# Tuning a helical minibinder against a DUF6471 protein

The starting design is a minibinder of 63 residues whose two helices lie against the target, a DUF6471 domain-containing protein from Cupriavidus.

Target sequence: MRLHCETIVAHIDTPWTRLASLTARGLLARKGCTYDELSRTLGSIGIEESPKSVELRIQRGAFRCSFFLQLVCALHADLPTALQRILDNKTTWEDACREIALAHLPEGAFSPRLSKRLEQAGIHISPTQLESRVNSGTFSFALLLQLSHVYPIPGLERFVDCSDVAKAASEADVAHP

Starting binder sequence: SAARRKRRIRRRLRRRFRKLMRRMQRAIRAAGRNSPAGKEIQKLMFKAQIRFVRRMQRLERSS

Modelled complex:
């Protein structure tokens, strides 16, 4: 039986989690924000996490999309208009994440065709799994970045360059035989 | 100075809001996160968070 590296490591270090980490760290760098300051700022909006714990979470890049929204809200003086509208009209962080992911998806988009386009970008997820993760609003920021390669996600361009998304997709595709 | 006073006001507002968030989180835990009461408190908490974010953004811009 061989359930070694692929099972244990599959969720930790990919081009997408590295891009998610870089995006969050880039936001901190642009704001001149230390992890001590970030921990305090997140605490002020009800997210209790030590500076070391939040640093590790950001470095791993596997954090939820809702966490990235919370970073943006905590650190930005001006939110993208599309994001601000969603936050004003939703009742939970998860509902906001769901709306961000679905804003430009046509009805019925969770199909083998979308799954195949994601697969060509190195993203292996069934239509059922994708729909479940998106509809719950508990998906990772890395998954949102993956989706942004396939269809536009309004406001995301403020935080990550489309060329970096394309580069991550290319690297993920090469790593998959 | 005006800049120093603004920093003190923001720090005080953040401290007060953090206490409110801790109180609401305790209420959610006591009610149960999946209970109707717990879900209602979570909605109120989210709305308070967004309102507070907007207030802090306005204070930043009003320099």
């Amino acid at each position: 039986m061989r359930l070694h590296c692929e099972t244990i490591v599959a969720h930790i270090d990919t081009p997408w989690t590295r891009l998610a980490s870089l995006t969050a760290r880039g936001l901190l760098a642009r704001k001149g924000c230390t992890y001590d300051e970030l921990s305090r700022t997140l605490g002020s909006i009800g997210i209790e996490e030590s500076p070391k714990s939040v640093e590790l979470r950001i470095q791993r890049g596997a954090f939820r999309c809702s966490f990235f929204l919370q970073l943006v809200c905590a650190l930005h003086a001006d939110l993208p208009t599309a994001l601000q509208r969603i936050l004003d009209n939703k009742t939970t962080w998860e509902d906001a994440c769901r709306e961000i992911a679905l804003a430009h998806l046509p009805e019925g988009a969770f199909s083998p065709r979308l799954s195949k386009r994601l697969e060509q970008a190195g993203i292996h997820i069934s239509p059922t799994q994708l729909e479940s993760r998106v509809n719950s609003g508990t998906f990772s920021f890395a998954l949102l970045l993956q989706l942004s390669h396939v269809y536009p996600i309004p406001g995301l361009e403020r935080f990550v360059d489309c060329s970096d998304v394309a580069k991550a997709a290319s690297e993920a595709d090469v790593a998959h035989p | 100075s005006a800049a120093r006073r603004k920093r003190r006001i923001r720090r005080r507002l953040r401290r007060r809001f953090r206490k409110l968030m801790r109180r609401m989180q305790r209420a959610i835990r006591a009610a149960g996160r999946n209970s109707p009461a717990g879900k209602e408190i979570q909605k109120l908490m989210f709305k308070a968070q967004i309102r507070f974010v907007r207030r802090m953004q306005r204070l930043e811009r009003s320099s």

The binder's first helix runs along target residues Gly43 to Glu48, with binder Arg18 and Arg22 forming salt bridges to Glu48. Its second helix sets Phe46 against target Lys90 through Trp93 and Val53 against target Cys73, while binder Arg54 and Arg61 pair with target Asp88 and Asp78.

All structures and effects here are computed, from models assessed at the binding interface, and none has been measured. Each variant is compared with its parent, the best design up to that point. Replacements are always in the binder.

## 1. Arg14→Leu

What happens when Arg14, on the first helix, becomes leucine?

Prediction: The replacement is expected to diminish binding. Binder Arg14 rests against target Ser44, but the model cannot place the leucine variant with confidence. A long, charged side chain may suit this spot better than a hydrophobic one, though the uncertain structure leaves the reason open. The parent stays.

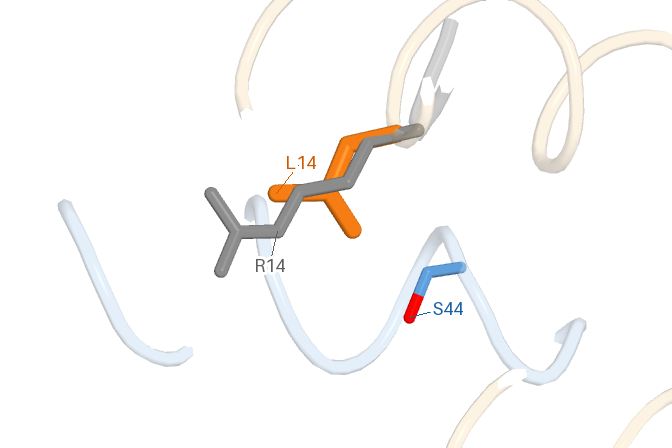
Arg14→Leu beside target Ser44, with the old side chain in gray, the new one in orange and target residues in blue. Only one of the repeated predictions is pictured each time, with dashes for its possible hydrogen bonds; the text follows the consensus of the predictions, so the two can differ.

## 2. Arg22→Lys and Gln57→Lys

How does the binder fare with a new lysine on each helix?

Prediction: Together they are predicted to be damaging. Binder Lys22 only grazes target Glu48, where arginine made a salt bridge. Binder Lys57 gains a salt bridge to target Asp78 but gives up glutamine's hydrogen bond to the His76 backbone and its contact with Ala77. Either replacement could be responsible, and neither is kept.

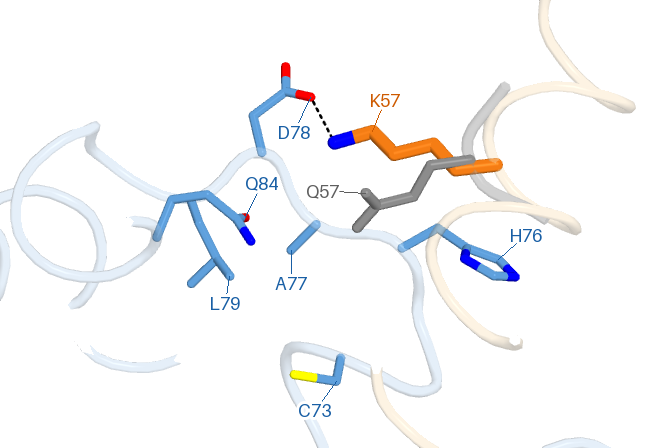
Gln57→Lys near target His76, Ala77 and Asp78.

## 3. Phe17→Met

What follows from trading an aromatic ring on the first helix for methionine?

Prediction: Phe17→Met is predicted to boost binding greatly. The phenylalanine lay against target Ile45, whereas methionine lies against Ser44. Binder Arg14 gains a backbone hydrogen bond with Ser44, and binder Phe52 and Met56 now meet Ser44 and His76, although binder Gln57 loses its hold on His76 and Ala77.

Methionine is slimmer and more flexible than a ring, which may let both helices settle differently on the target. This variant becomes the parent.

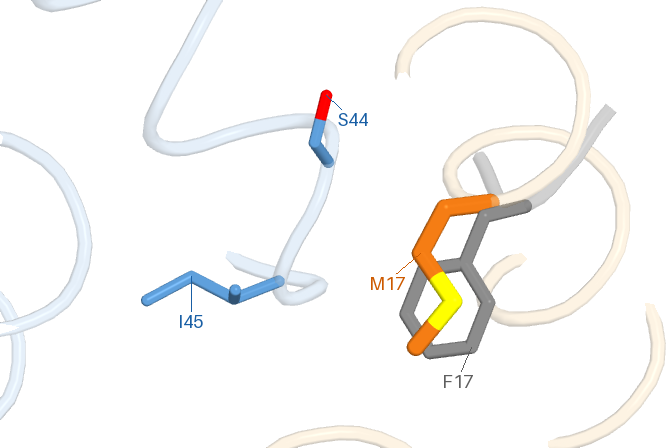
Phe17→Met beside target Ser44 and Ile45.

## 4. Arg61→Gly

What if Arg61, near the end of the second helix, loses its side chain?

Prediction: The loss is predicted to be tolerated. The salt bridge to target Asp78 disappears, and glycine makes no lasting contact. Exposed charge pairs compete with water and often contribute little, which may be the case here. The parent keeps Arg61.

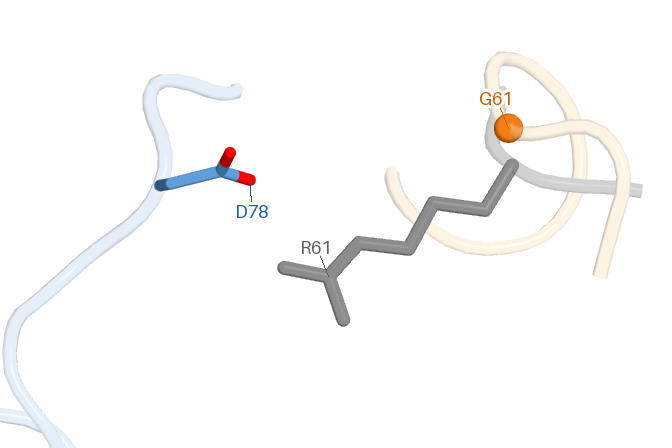
Arg61→Gly near target Asp78.

## 5. Met21→Asn and Phe46→Tyr

What comes of making one position on each helix more polar?

Prediction: The pair is predicted to be advantageous. Binder Met21 lay against target Ile45 and Gly46; asparagine stays against Gly46 and hydrogen-bonds to the Ser44 backbone. Binder Tyr46 retains phenylalanine's packing on target Lys90, Thr91, Thr92 and Trp93, and adds a hydrogen bond to the Leu87 backbone.

Both new side chains can satisfy exposed backbone groups, which plausibly outweighs the loss of binder Arg14's backbone bond to Ser44 and binder Gln49's packing on Trp93. The credit cannot be divided, and both replacements pass into the new parent.

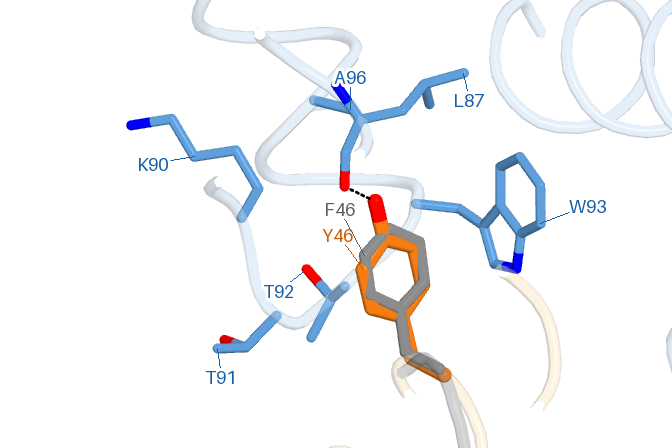
Phe46→Tyr among target Leu87, Lys90, Thr91, Thr92 and Trp93.

## 6. Tyr46→Ile

How does isoleucine do at position 46 of the second helix?

Prediction: It is predicted to diminish binding sharply. Isoleucine still touches target Thr92 and Trp93, but loses Lys90, Thr91 and the hydrogen bond to Leu87. Binder Arg54 and Gln57 also let go of target Gln84, while binder Lys43 picks up Lys90. A short, branched side chain apparently cannot cover this loop as tyrosine does, and it has no hydroxyl to offer the backbone. Tyr46 stays.

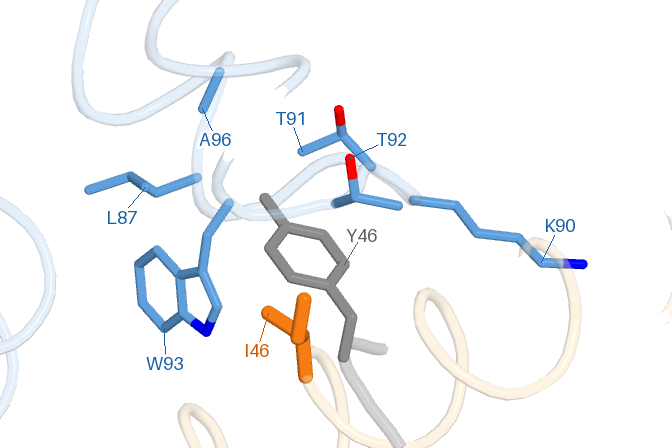
Tyr46→Ile beside target Leu87 and Lys90 through Trp93.

## 7. Arg18→Trp and Gln57→Tyr

What is the effect of placing a new aromatic residue on each helix?

Prediction: This combination is predicted to be damaging. Binder Trp18 touches target Gly43, as arginine did, and adds a hydrogen bond to Glu48. Binder Tyr57 trades a hydrogen bond with target Gln84 for one with Asp78 and leans on His76. Binder Arg54 also leaves Gln84. The new contacts look reasonable, so they do not readily explain the decline. The parent is unchanged.

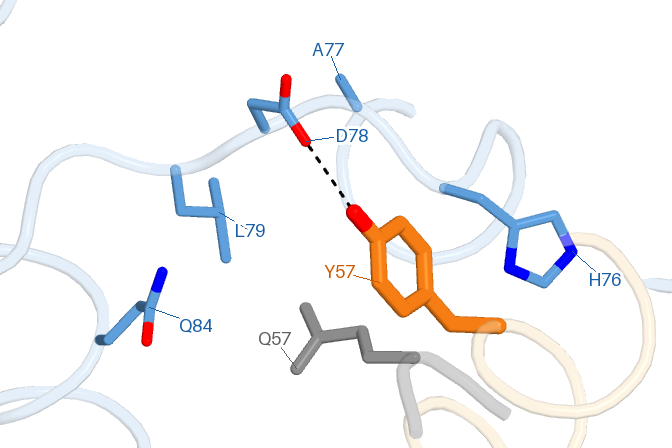
Gln57→Tyr near target His76, Asp78 and Gln84.

## 8. Val53→Phe

What happens when a small residue in the middle of the second helix grows into phenylalanine?

Prediction: Val53→Phe is predicted to boost binding. Valine reached only target Cys73, while the ring also meets Ile45, Ala74 and Trp93. It seems to fill a hydrophobic hollow that valine left partly empty.

The first helix adjusts too. Binder Arg10 and Arg14 gain salt bridges to target Glu37, although Arg14 comes close to the like-charged Arg40 and stops packing on Ser44. Binder Asn21 loses its contacts with Ser44 and Gly46. Phe53 is carried into the new parent.

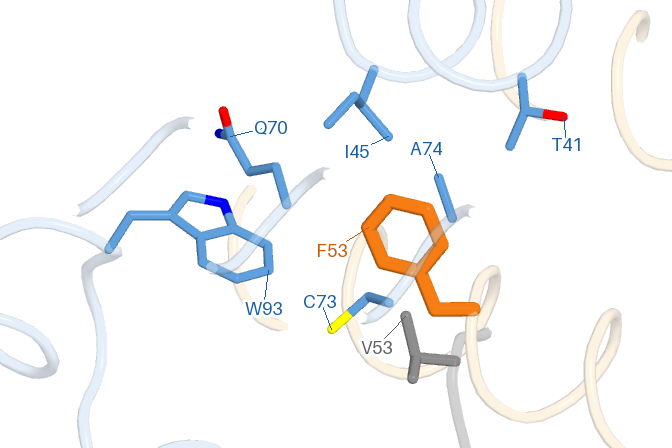
Val53→Phe among target Ile45, Cys73, Ala74 and Trp93.

## 9. Arg14→Ser

How does a small polar residue fare at position 14?

Prediction: Serine is predicted to diminish binding. In this parent, binder Arg14 stretches along target Glu37 and Arg40, pairs with Glu37, and hydrogen-bonds with Thr41 and, through backbone, Ser44. Serine merely brushes Ser44. Binder Arg10 also loses Glu37 and binder Phe52 loses Thr41, while binder Asn21 regains its bond to Ser44.

Taken with the leucine variant, this suggests that the position needs both reach and a polar, charged tip. Arg14 is retained.

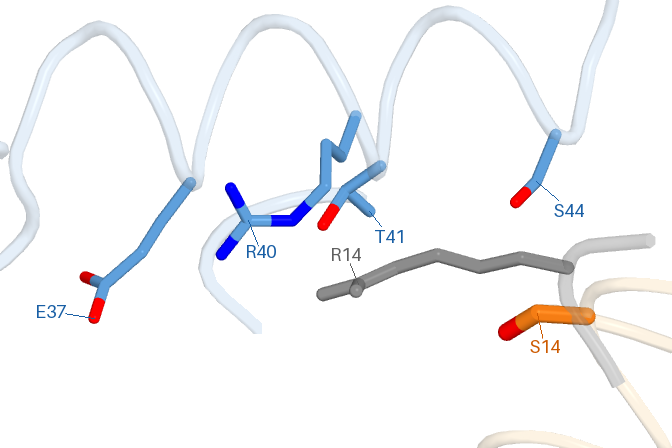
Arg14→Ser near target Glu37, Arg40, Thr41 and Ser44.

## 10. Arg10→Lys

What changes when one basic residue replaces another early in the first helix?

Prediction: Little does, as the replacement is predicted to be tolerated. Lysine keeps the salt bridge to target Glu37, so either positive side chain appears to serve. The parent keeps Arg10.

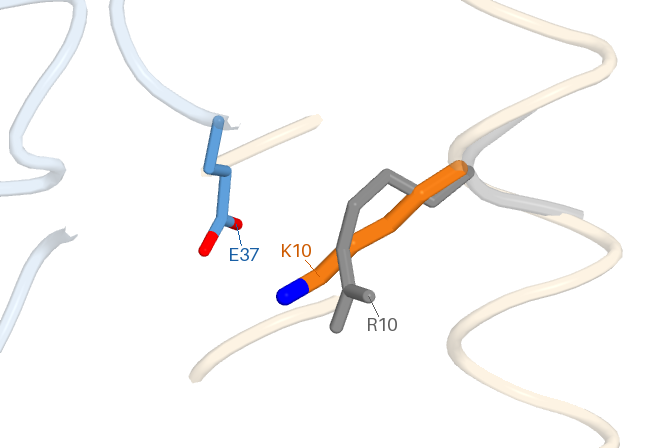
Arg10→Lys beside target Glu37.

## 11. Arg10→Lys and Lys43→His

What if that lysine is joined by a histidine on the second helix?

Prediction: The pair is predicted to leave binding about the same. Binder Lys10 again pairs with target Glu37, and binder His43 rests on target Thr91 as Lys43 did. With both contacts preserved and no gain, the parent stands.

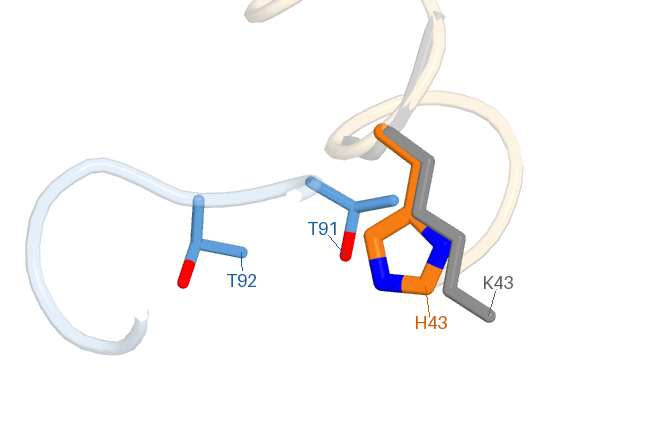
Lys43→His near target Thr91 and Thr92.

## 12. Lys43→His

And what does the histidine do by itself?

Prediction: Alone, it is also predicted to be neutral. Binder His43 still touches target Thr91. Histidine is mostly uncharged at neutral pH, so this contact probably does not depend on lysine's charge. The replacement is not adopted.

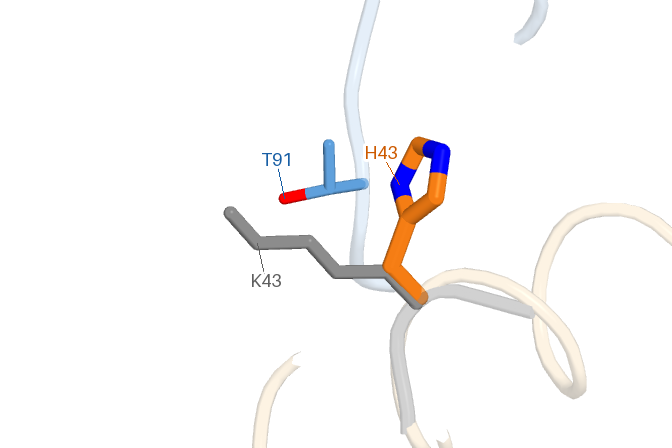
Lys43→His beside target Thr91.

## 13. Arg18→Ala and Gln57→Arg

What results from removing an arginine on the first helix and adding one on the second?

Prediction: The exchange is predicted to be tolerated. Binder Ala18 touches target Ser44 in place of Gly43 and cannot pair with Glu48. Binder Arg22 loses Glu48 too, and binder Arg14's hydrogen bonds give way to packing on Thr41. Binder Arg57 forms a salt bridge to target Asp78, which glutamine hardly reached. Gains and losses may cancel, or each may be small. The parent stays.

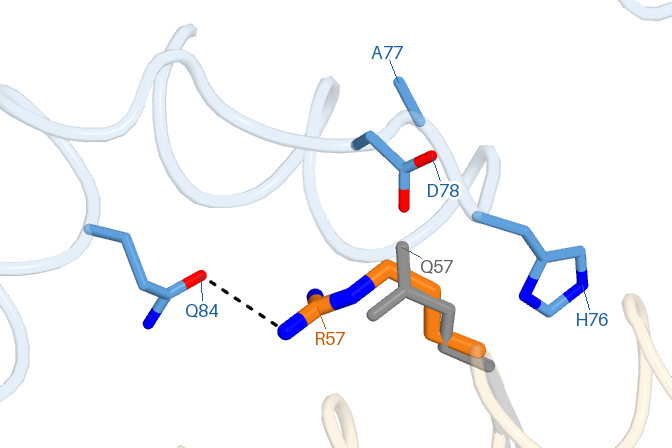
Gln57→Arg near target His76, Ala77 and Asp78.

## 14. Leu59→Ile

What does swapping leucine for its isomer do late in the second helix?

Prediction: No real change in binding is predicted. Neither side chain is in sustained contact with the target, so their difference in shape probably goes unnoticed at the interface. Leu59 remains.

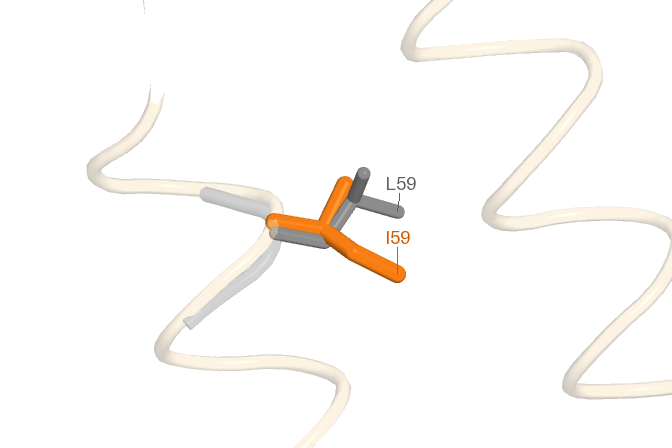
Leu59→Ile, with no target residue close enough to be drawn.

## 15. Met17→His and Tyr46→Trp

How do histidine on the first helix and tryptophan on the second perform together?

Prediction: They are predicted to be damaging. Binder His17 touches target Ser44, as methionine did. Binder Trp46 covers target Lys90 through Trp93 and touches Leu87, but lacks tyrosine's hydrogen bond to that backbone. Binder Arg10 loses Glu37, while binder Arg18 and Gln57 gain contact with Ser44 and His76.

The missing hydroxyl could matter, as could the return of a rigid ring at position 17; this variant cannot separate them. Neither replacement is kept.

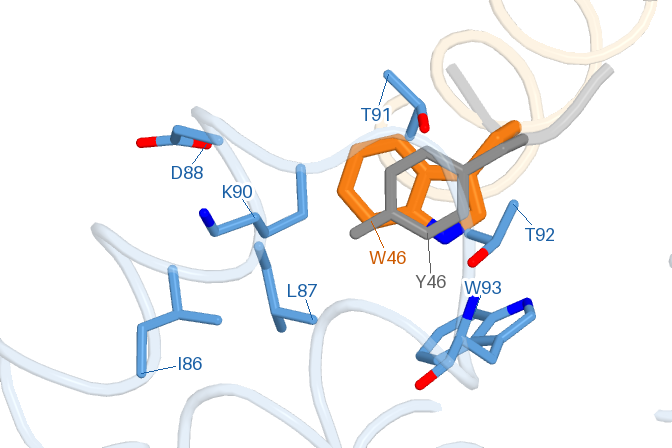
Tyr46→Trp among target Leu87 and Lys90 through Trp93.

## 16. Ser62→Ala

What happens when a serine in the binder's tail becomes alanine?

Prediction: Ser62→Ala is predicted to be tolerated. Neither residue engages the target steadily. Far away, binder Arg14 shifts from hydrogen bonding with target Thr41 to packing against it, with no evident consequence. The parent is retained.

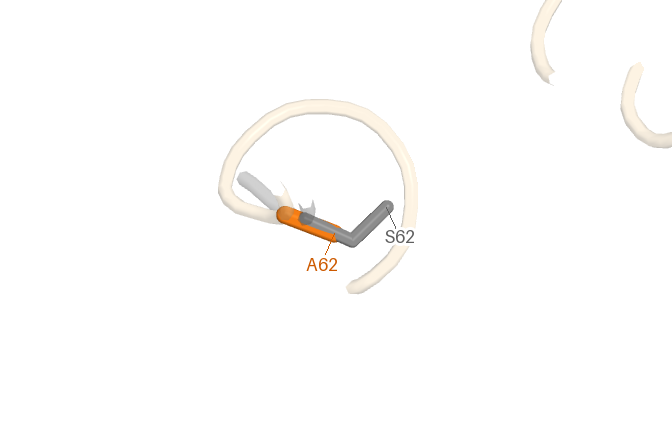
Ser62→Ala, with no target residue near enough to be shown.

## 17. Arg18→Ala

What does alanine at position 18 do without an accompanying replacement?

Prediction: Binding is predicted to hold roughly level. Alanine again moves the contact from target Gly43 to Ser44, and the salt bridges from binder positions 18 and 22 to Glu48 both vanish. Binder Gln57 gains a hydrogen bond to the target's Ala77 backbone. Since no new charge pair compensates, the Glu48 bridges appear dispensable in this parent, which stays as it is.

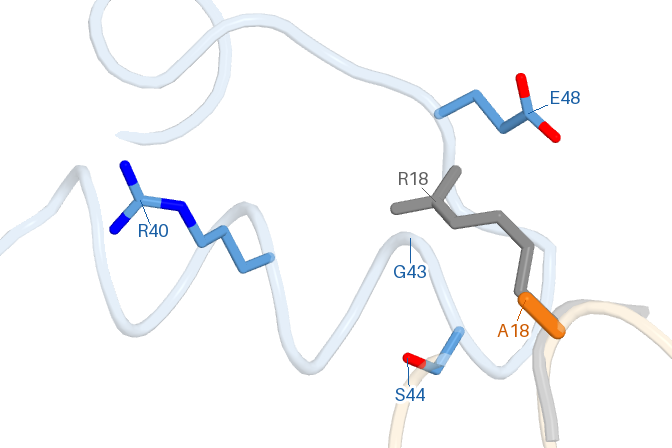
Arg18→Ala near target Gly43, Ser44 and Glu48.

## 18. Asn21→Ser

How does a shorter polar residue fare at position 21?

Prediction: Serine is predicted to be tolerated. In this parent, binder Asn21 touches target Ile45 and hydrogen-bonds to its backbone. Serine keeps the touch and bonds to the Ser44 backbone instead, while binder Arg18 and Gln25 gain contacts with Ser44 and Gly46. Either small polar residue seems able to find a backbone partner here. Asn21 stays.

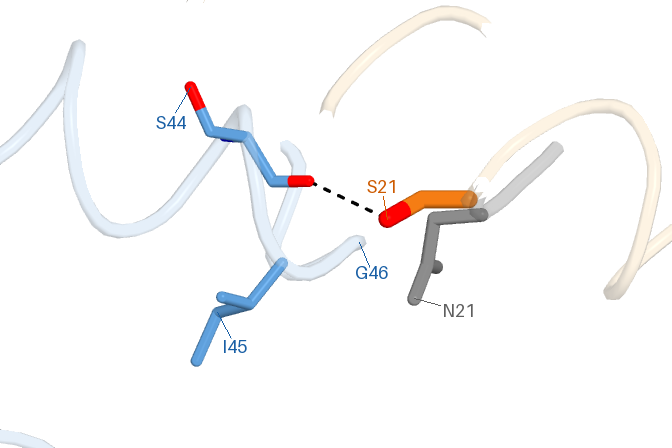
Asn21→Ser beside target Ser44, Ile45 and Gly46.

## The best design and what the target wants

The best design is variant 8, which carries Phe17→Met, Met21→Asn, Phe46→Tyr and Val53→Phe. It is predicted to bind far better than the starting design, and its interface is modelled with confidence.

Final binder sequence: SAARRKRRIRRRLRRRMRKLNRRMQRAIRAAGRNSPAGKEIQKLMYKAQIRFFRRMQRLERSS

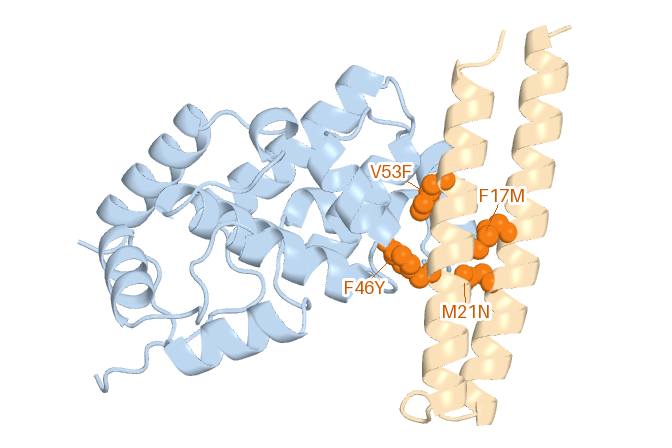
The final complex, with the target in pale blue, the binder in pale orange and side chains that differ from the start as orange spheres.

On the binder's second helix, the predictions favor two aromatic anchors: phenylalanine at 53, reaching target Ile45, Cys73, Ala74 and Trp93, and tyrosine at 46, covering target Lys90 through Trp93 and bonding to the Leu87 backbone. On the first helix, they favor flexible methionine at 17 against target Ser44 and long, charged arginine at 14 near target Glu37 and Thr41. Asparagine or serine suits binder position 21, although its own contribution to the gain was never isolated.

The models leave more freedom at binder positions 10, 43, 59 and 62, where modest replacements make little difference. Removing the salt bridges to target Glu48, or the one to Asp78, also has little predicted cost.

The predictions argue most strongly against isoleucine at binder position 46, and also against serine or, less certainly, leucine at 14. They disfavor Lys22 with Lys57, Trp18 with Tyr57, and His17 with Trp46, though only as pairs. Overall, they reward a close fit around target Ser44, Ile45 and Trp93 more reliably than extra charge pairs at the rim.